The target was the archaeal UPF0248 protein J4209_02435.

Target sequence: MISIKDLLNKIKWDKKEDPSDYTIVYKDRVEGKYKEMAYNDIKKIEGTFMVLDRGGEEVNIPLHRVKQVRKNWLVIWNREKV

Starting nanobody, numbered sequentially along the chain: EVQLVESGGGLVQPGGSLRLSCAASGFTISDHNMYWVRQAPGKGLEWVSEIDGGGGRTKYPDSVKGRFTISRDNAKNTLYLQMNSLRPEDTAVYYCAKPQVDDDGDPHDYRGQGTLVTVSS

Every verdict on binding came from a predicted interface, so structures and outcomes alike were computed, not measured.

The first trial was K59F, in the binder's CDR2, where Lys59 hydrogen-bonded to the target's Asn72 and the backbone of its Ser20. The mutation was predicted to be damaging, and the variant could not be placed reliably on the target. A phenyl ring cannot donate those hydrogen bonds, which may explain the loss. The starting nanobody remained the working design.

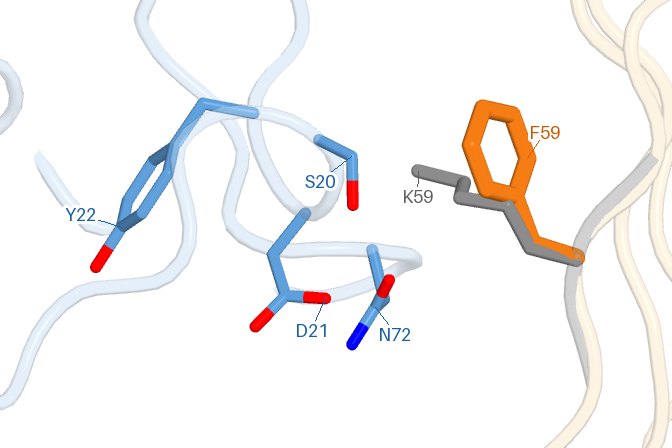
K59F, overlaid on the earlier pose near target Ser20, Asp21, Tyr22 and Asn72, with the old side chain gray, the new one orange and target residues blue. These views use one predicted model apiece and draw its polar contacts as dashes; the text goes by what most predictions agree on, which may be fewer bonds.

Next came D52G, at a CDR2 aspartate that only grazed target Ala38. This too was predicted to be damaging, leaving no dependable model of the complex. So faint a contact explained little, though glycine may have made the loop too flexible.

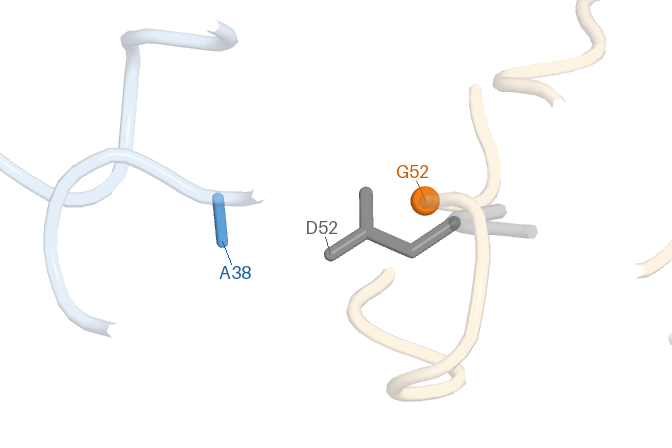
D52G beside target Ala38.

The third trial, P99L, changed a CDR3 proline that rested against target Arg70. It was predicted to be advantageous and entered the working design. The binder shifted, with Leu99 meeting target Val25, Ala97 reaching target Trp73, and Pro107 touching target Tyr34 and Lys67. In exchange, the binder's His32, Leu45 and Arg57 lost their respective contacts with target Glu36, Trp73 and Asp41. Leucine probably offered both a freer backbone and more nonpolar surface.

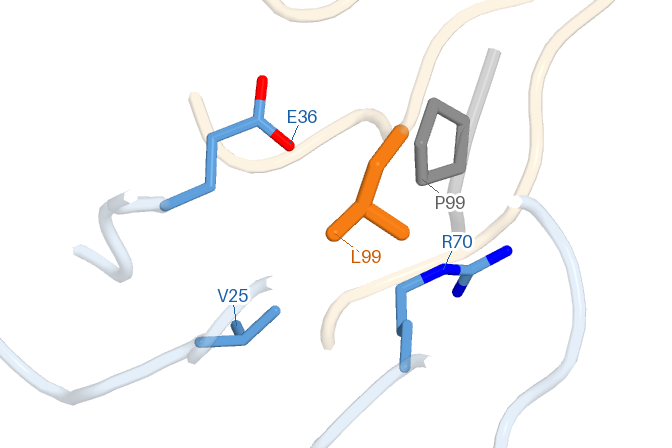
P99L among target Val25, Glu36 and Arg70.

One position along, Q100D replaced a glutamine that by then had no stable partner on the target. The mutation was predicted to be strongly advantageous and was kept. Asp100 only brushed target Gln68 and Arg70, but the binder moved again: His32 regained its hydrogen bond to target Glu36, Leu99 traded target Val25 for Trp73, and Val101 took over target Lys67 from Pro107. A negative charge near target Arg70 may have encouraged this arrangement, although Asp100 formed no salt bridge.

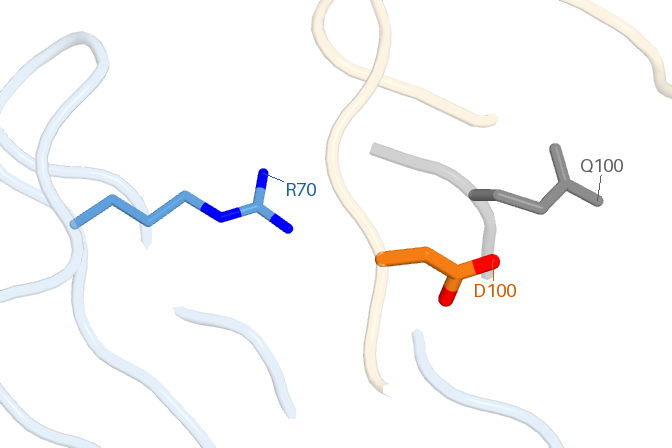
Q100D near target Arg70.

D106K reversed the charge of a CDR3 residue in glancing contact with target Asn78. It was predicted to be damaging. Lys106 barely reached target Asn78 and Glu80, while the binder's Val101 slid from target Lys67 to Gln68 and Gly105 lost its backbone hydrogen bond to that lysine. The added positive charge may have unsettled a loop lying against a basic residue.

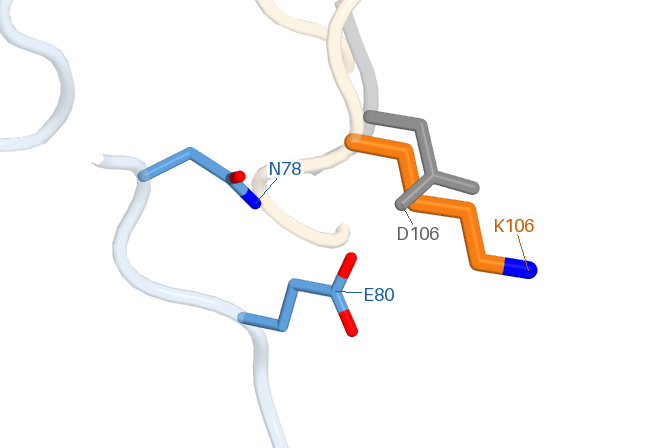
D106K with target Asn78 and Glu80.

The sixth trial combined R57E, G105S and P107H. Arg57 hydrogen-bonded to target Thr23 and the Ser20 backbone, the Gly105 backbone bonded to target Lys67 and Asn78, and Pro107 lay against target Val75 and Asn78. Together the mutations were predicted to be severely damaging, and no credible pose emerged. Charge reversal or altered loop geometry could have been responsible, but no single mutation could be blamed.

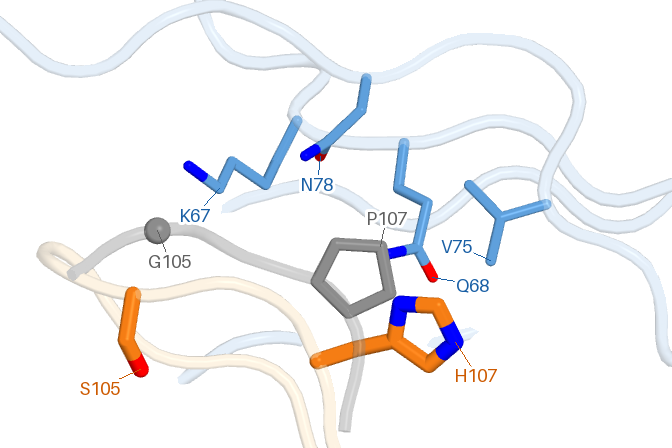
G105S and P107H near target Lys67, Gln68, Val75 and Asn78.

P107Y then changed only the proline lying against target Val75 and Asn78. Its predicted effect was severely damaging. Tyr107 retained just the Val75 contact, and hydrogen bonds disappeared between His32 and target Glu36 and between Gly105 and target Lys67. In this sequence background, proline's rigid ring may have held the loop in place.

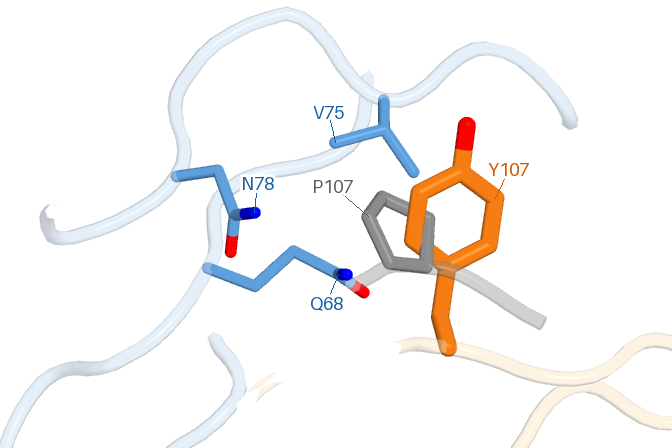
P107Y against target Gln68, Val75 and Asn78.

With D109Q, a CDR3 aspartate leaning on target Trp73 became a longer, neutral amide. This was predicted to be damaging. Gln109 still touched the tryptophan, but the binder's Lys59 lost a salt bridge to target Asp18. The local contacts offered no explanation.

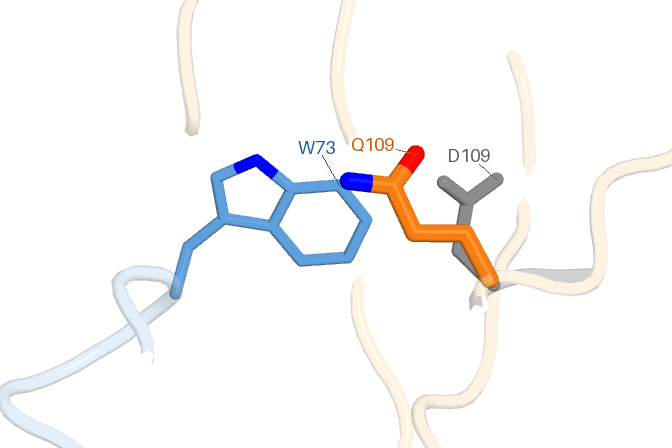
D109Q beside target Trp73.

The ninth trial moved to CDR1 with N33H. Asn33 hydrogen-bonded to target Thr23 and, through its backbone, to target Glu36. The exchange was predicted to be highly damaging, even though His33 kept both bonds and added another to Glu36. The contacts did not account for this; perhaps the larger ring fitted only with strain.

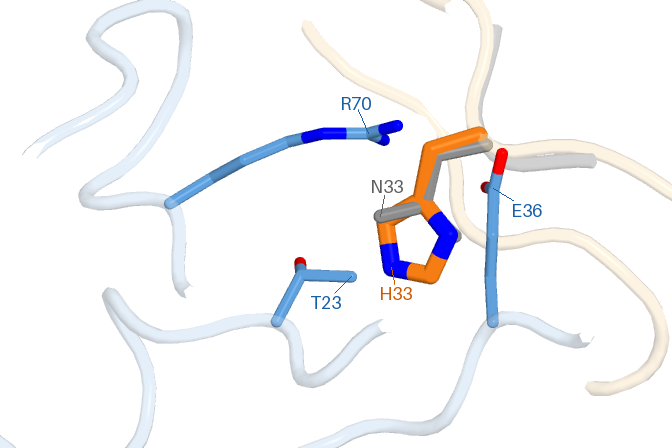
N33H with target Thr23, Glu36 and Arg70.

A97W enlarged an alanine that touched target Trp73 from the base of CDR3. It was also predicted to be highly damaging. Trp97 kept that contact, and Asn33 settled against target Glu36, but His32, Lys59 and Val101 lost their respective links to target Glu36, Asp18 and Lys67. The bulky indole probably nudged the partners out of register.

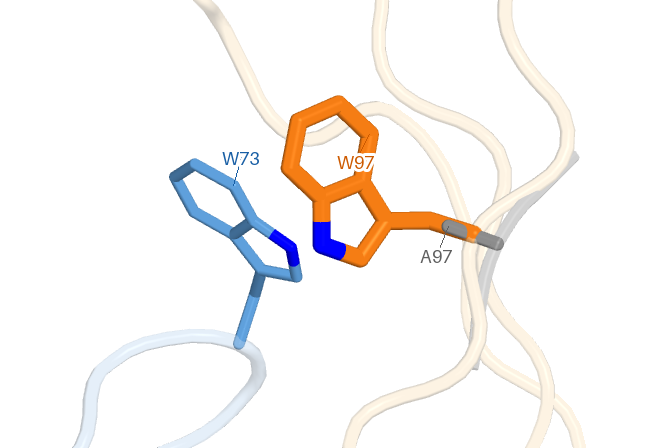
A97W next to target Trp73.

K59Q revisited Lys59, which now formed salt bridges with target Asp18 and Asp21 and a hydrogen bond to target Ser20. Glutamine was predicted to be tolerated, with no real change, so lysine stayed. Gln59 gave up the salt bridges but hydrogen-bonded to Ser20, including its backbone. Set beside the phenylalanine result, from an earlier pose, this suggested that hydrogen bonding mattered more here than charge.

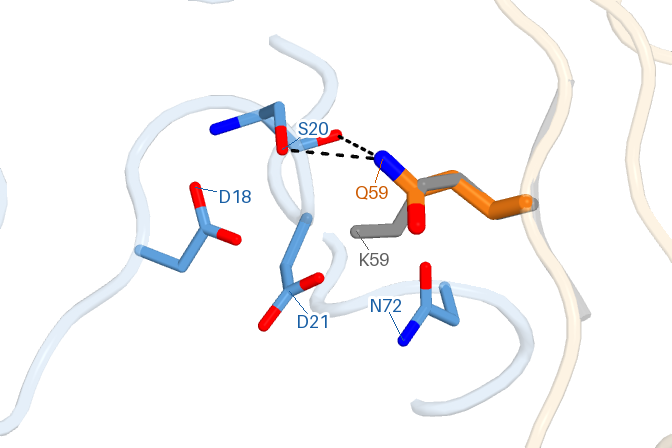
K59Q among target Asp18, Ser20, Asp21 and Asn72.

In the twelfth trial, R57K replaced the arginine bonded to target Thr23 and the Ser20 backbone. The prediction was that this would be damaging. Lys57 found no lasting contact, its neighbour Lys59 lost bonds to target Asp18 and Ser20, and His32 let go of target Glu36. Positive charge alone apparently could not replace arginine's reach and multiple hydrogen-bond donors.

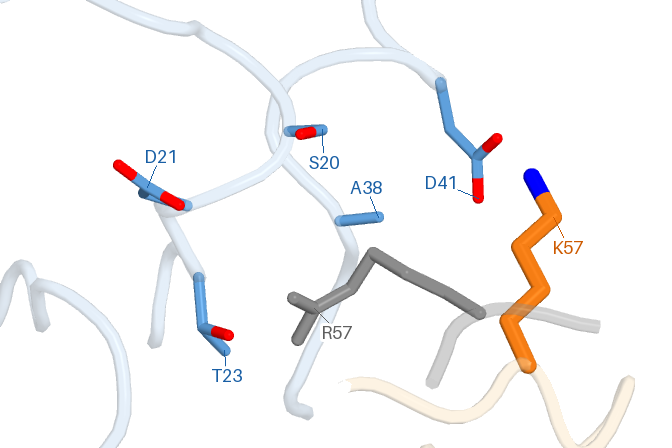
R57K near target Ser20, Asp21, Thr23, Ala38 and Asp41.

The next trial combined E50L, P107Y and D109Q. Glu50, in CDR2, skimmed target Thr23, Asn72 and Trp73; Pro107 lay on target Val75 and Asn78, and Asp109 on target Trp73. The set was predicted to be advantageous, and all three joined the working design. Leu50 only grazed target Asn72, Tyr107 covered target Gln68 and Val75, and Gln109 stayed on Trp73. The binder's Asn33, Arg57 and Val101 gained packing against target Glu36, Ala38 and Val25, respectively, while its His32 and Gly105 each lost a hydrogen bond.

Two of these mutations had been damaging separately in the predictions, so context mattered. Removing a charge near target Trp73 may have helped, but E50L was never tried alone, nor the other two as a pair, and the credit belonged to the combination.

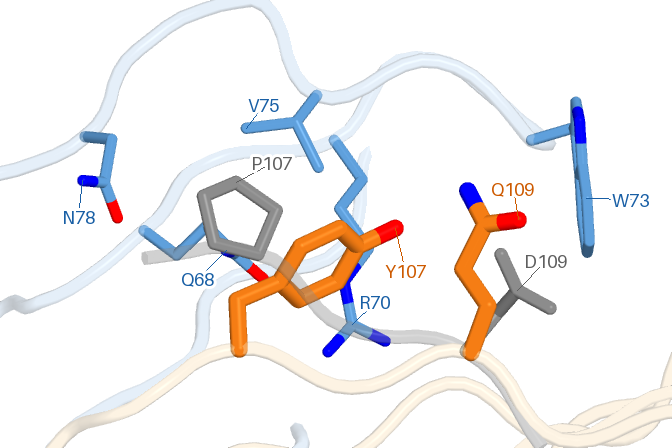
P107Y and D109Q with target Gln68, Arg70, Trp73, Val75 and Asn78.

R57N shortened an arginine that now hydrogen-bonded to the target at Thr23 and the backbones of Ser20 and Tyr22, and also touched its Ala38. This was predicted to be damaging. Asn57 retained only the bond to the Ser20 backbone. Like lysine, it seemed unable to span the partners that arginine engaged at once.

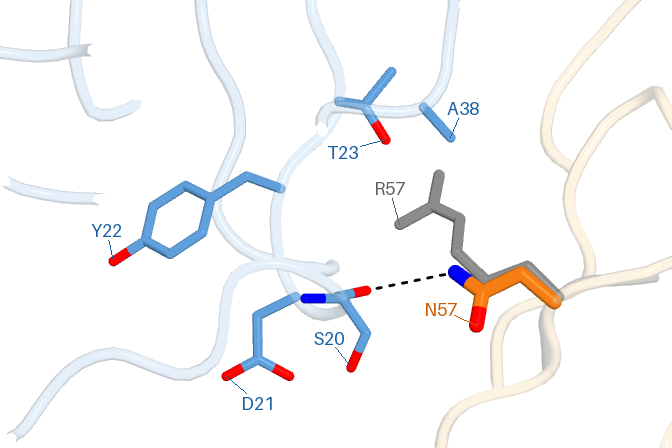
R57N near target Ser20, Asp21, Tyr22, Thr23 and Ala38.

Y35F removed the hydroxyl from a CDR1 tyrosine nestled against target Trp73. Predicted to be tolerated but no better, it was not kept. Phe35 made the same contact, and Val101 picked up target Gln68. The aromatic ring was probably what counted.

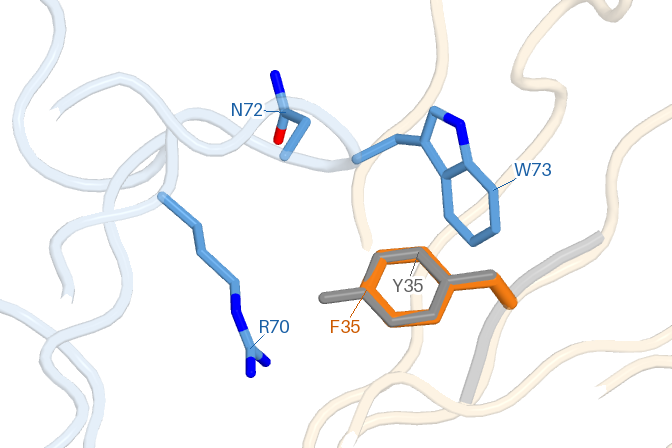
Y35F beside target Arg70, Asn72 and Trp73.

Also in CDR1, D31S altered an aspartate that scarcely reached target Glu36. The predicted effect was neutral, and the working design stood. Ser31 was just as peripheral, suggesting that the position contributed little.

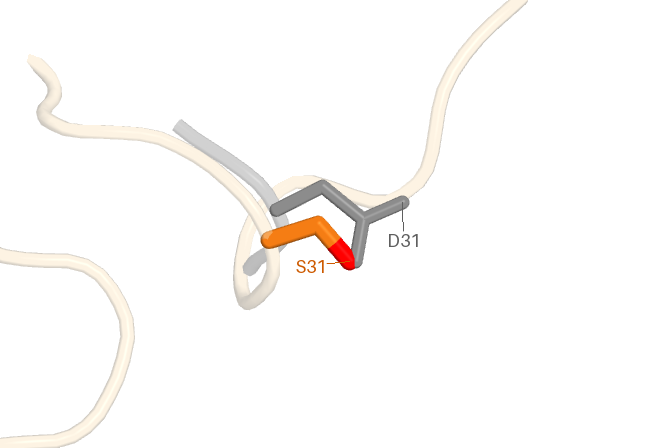
D31S, with no target residue close enough to be drawn.

D103M changed a CDR3 aspartate that lightly touched target Gly32, Lys33 and Tyr34. Methionine was predicted to be tolerated, without gain, and was not carried forward. It brushed only Gly32, apparently finding no nonpolar pocket to fill.

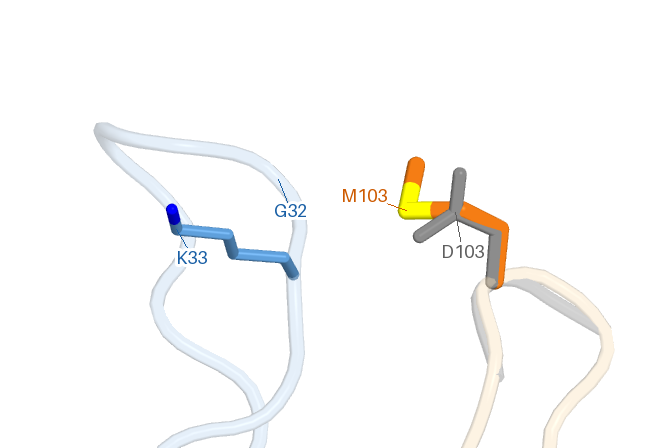
D103M near target Gly32 and Lys33.

The eighteenth trial joined two reversions, L50E and L99P, with Y107L. Leu50 grazed target Asn72, Leu99 pressed against target Arg70 and Trp73, and Tyr107 covered target Gln68 and Val75. This set was predicted to be severely damaging. Glu50 remained marginal, Pro99 kept both partners and added a backbone hydrogen bond to Arg70, and Leu107 exchanged Val75 for target Asn78. Tyr35 gained bonds to target Arg70 and Asn72, but Arg57 lost its hold on target Ser20, Thr23 and Ala38. That loss may have outweighed the gains, though it could not be traced to one mutation.

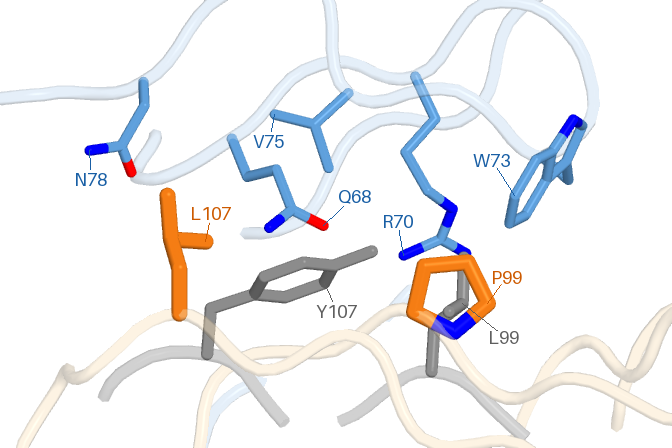
L99P and Y107L with target Gln68, Arg70, Trp73, Val75 and Asn78.

V101F enlarged a CDR3 valine seated against target Val25, Tyr34 and Lys67. It was predicted to be tolerated, with no net benefit, so valine stayed. Phe101 kept those contacts and added target Gln68; Tyr35 gained a hydrogen bond to target Arg70, while Asp104 lost one to target Lys81. The site seemed to have room for a ring, with gains and losses roughly cancelling.

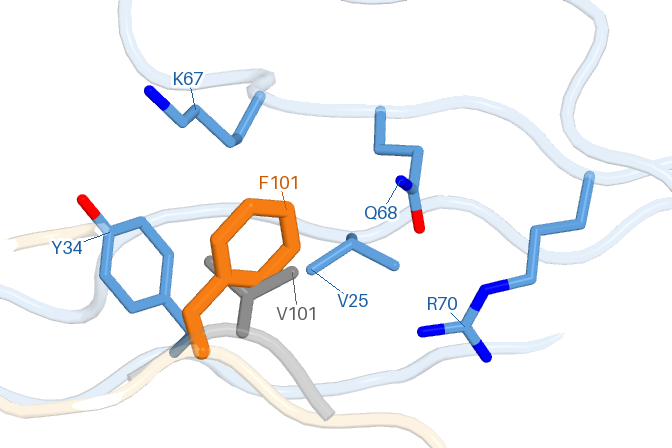
V101F among target Val25, Tyr34, Lys67, Gln68 and Arg70.

The best design overall was therefore that of the thirteenth trial, carrying E50L, P99L, Q100D, P107Y and D109Q. Its interface was modelled with confidence, and together these mutations were predicted to be strongly advantageous over the start.

Final sequence: EVQLVESGGGLVQPGGSLRLSCAASGFTISDHNMYWVRQAPGKGLEWVSLIDGGGGRTKYPDSVKGRFTISRDNAKNTLYLQMNSLRPEDTAVYYCAKLDVDDDGDYHQYRGQGTLVTVSS

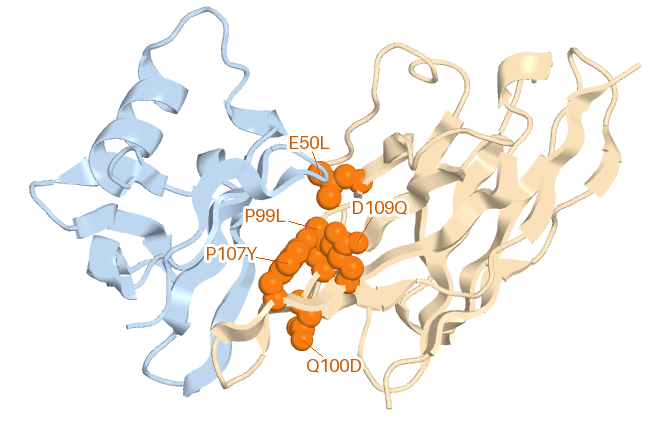
The final complex, with the target pale blue, the binder pale orange and side chains that differ from the start as orange spheres.

What the predictions favored, then, was a binder that surrounded target Trp73 with mostly nonpolar side chains: an aromatic ring at 35, framework Val37 and Trp47, a small residue at 97 and leucine at 99. They favored aspartate at 100 near target Arg70, and accepted valine or phenylalanine at 101 against target Val25 and Tyr34. Leu50, Tyr107 and Gln109 were supported only as a set. On the polar side, they preferred a compact asparagine at 33 for target Thr23 and Glu36, arginine at 57, and a hydrogen-bond donor at 59 for target Ser20. They argued against bulky rings at 33, 59 and 97, glycine at 52, lysine at 106 and shorter side chains at 57.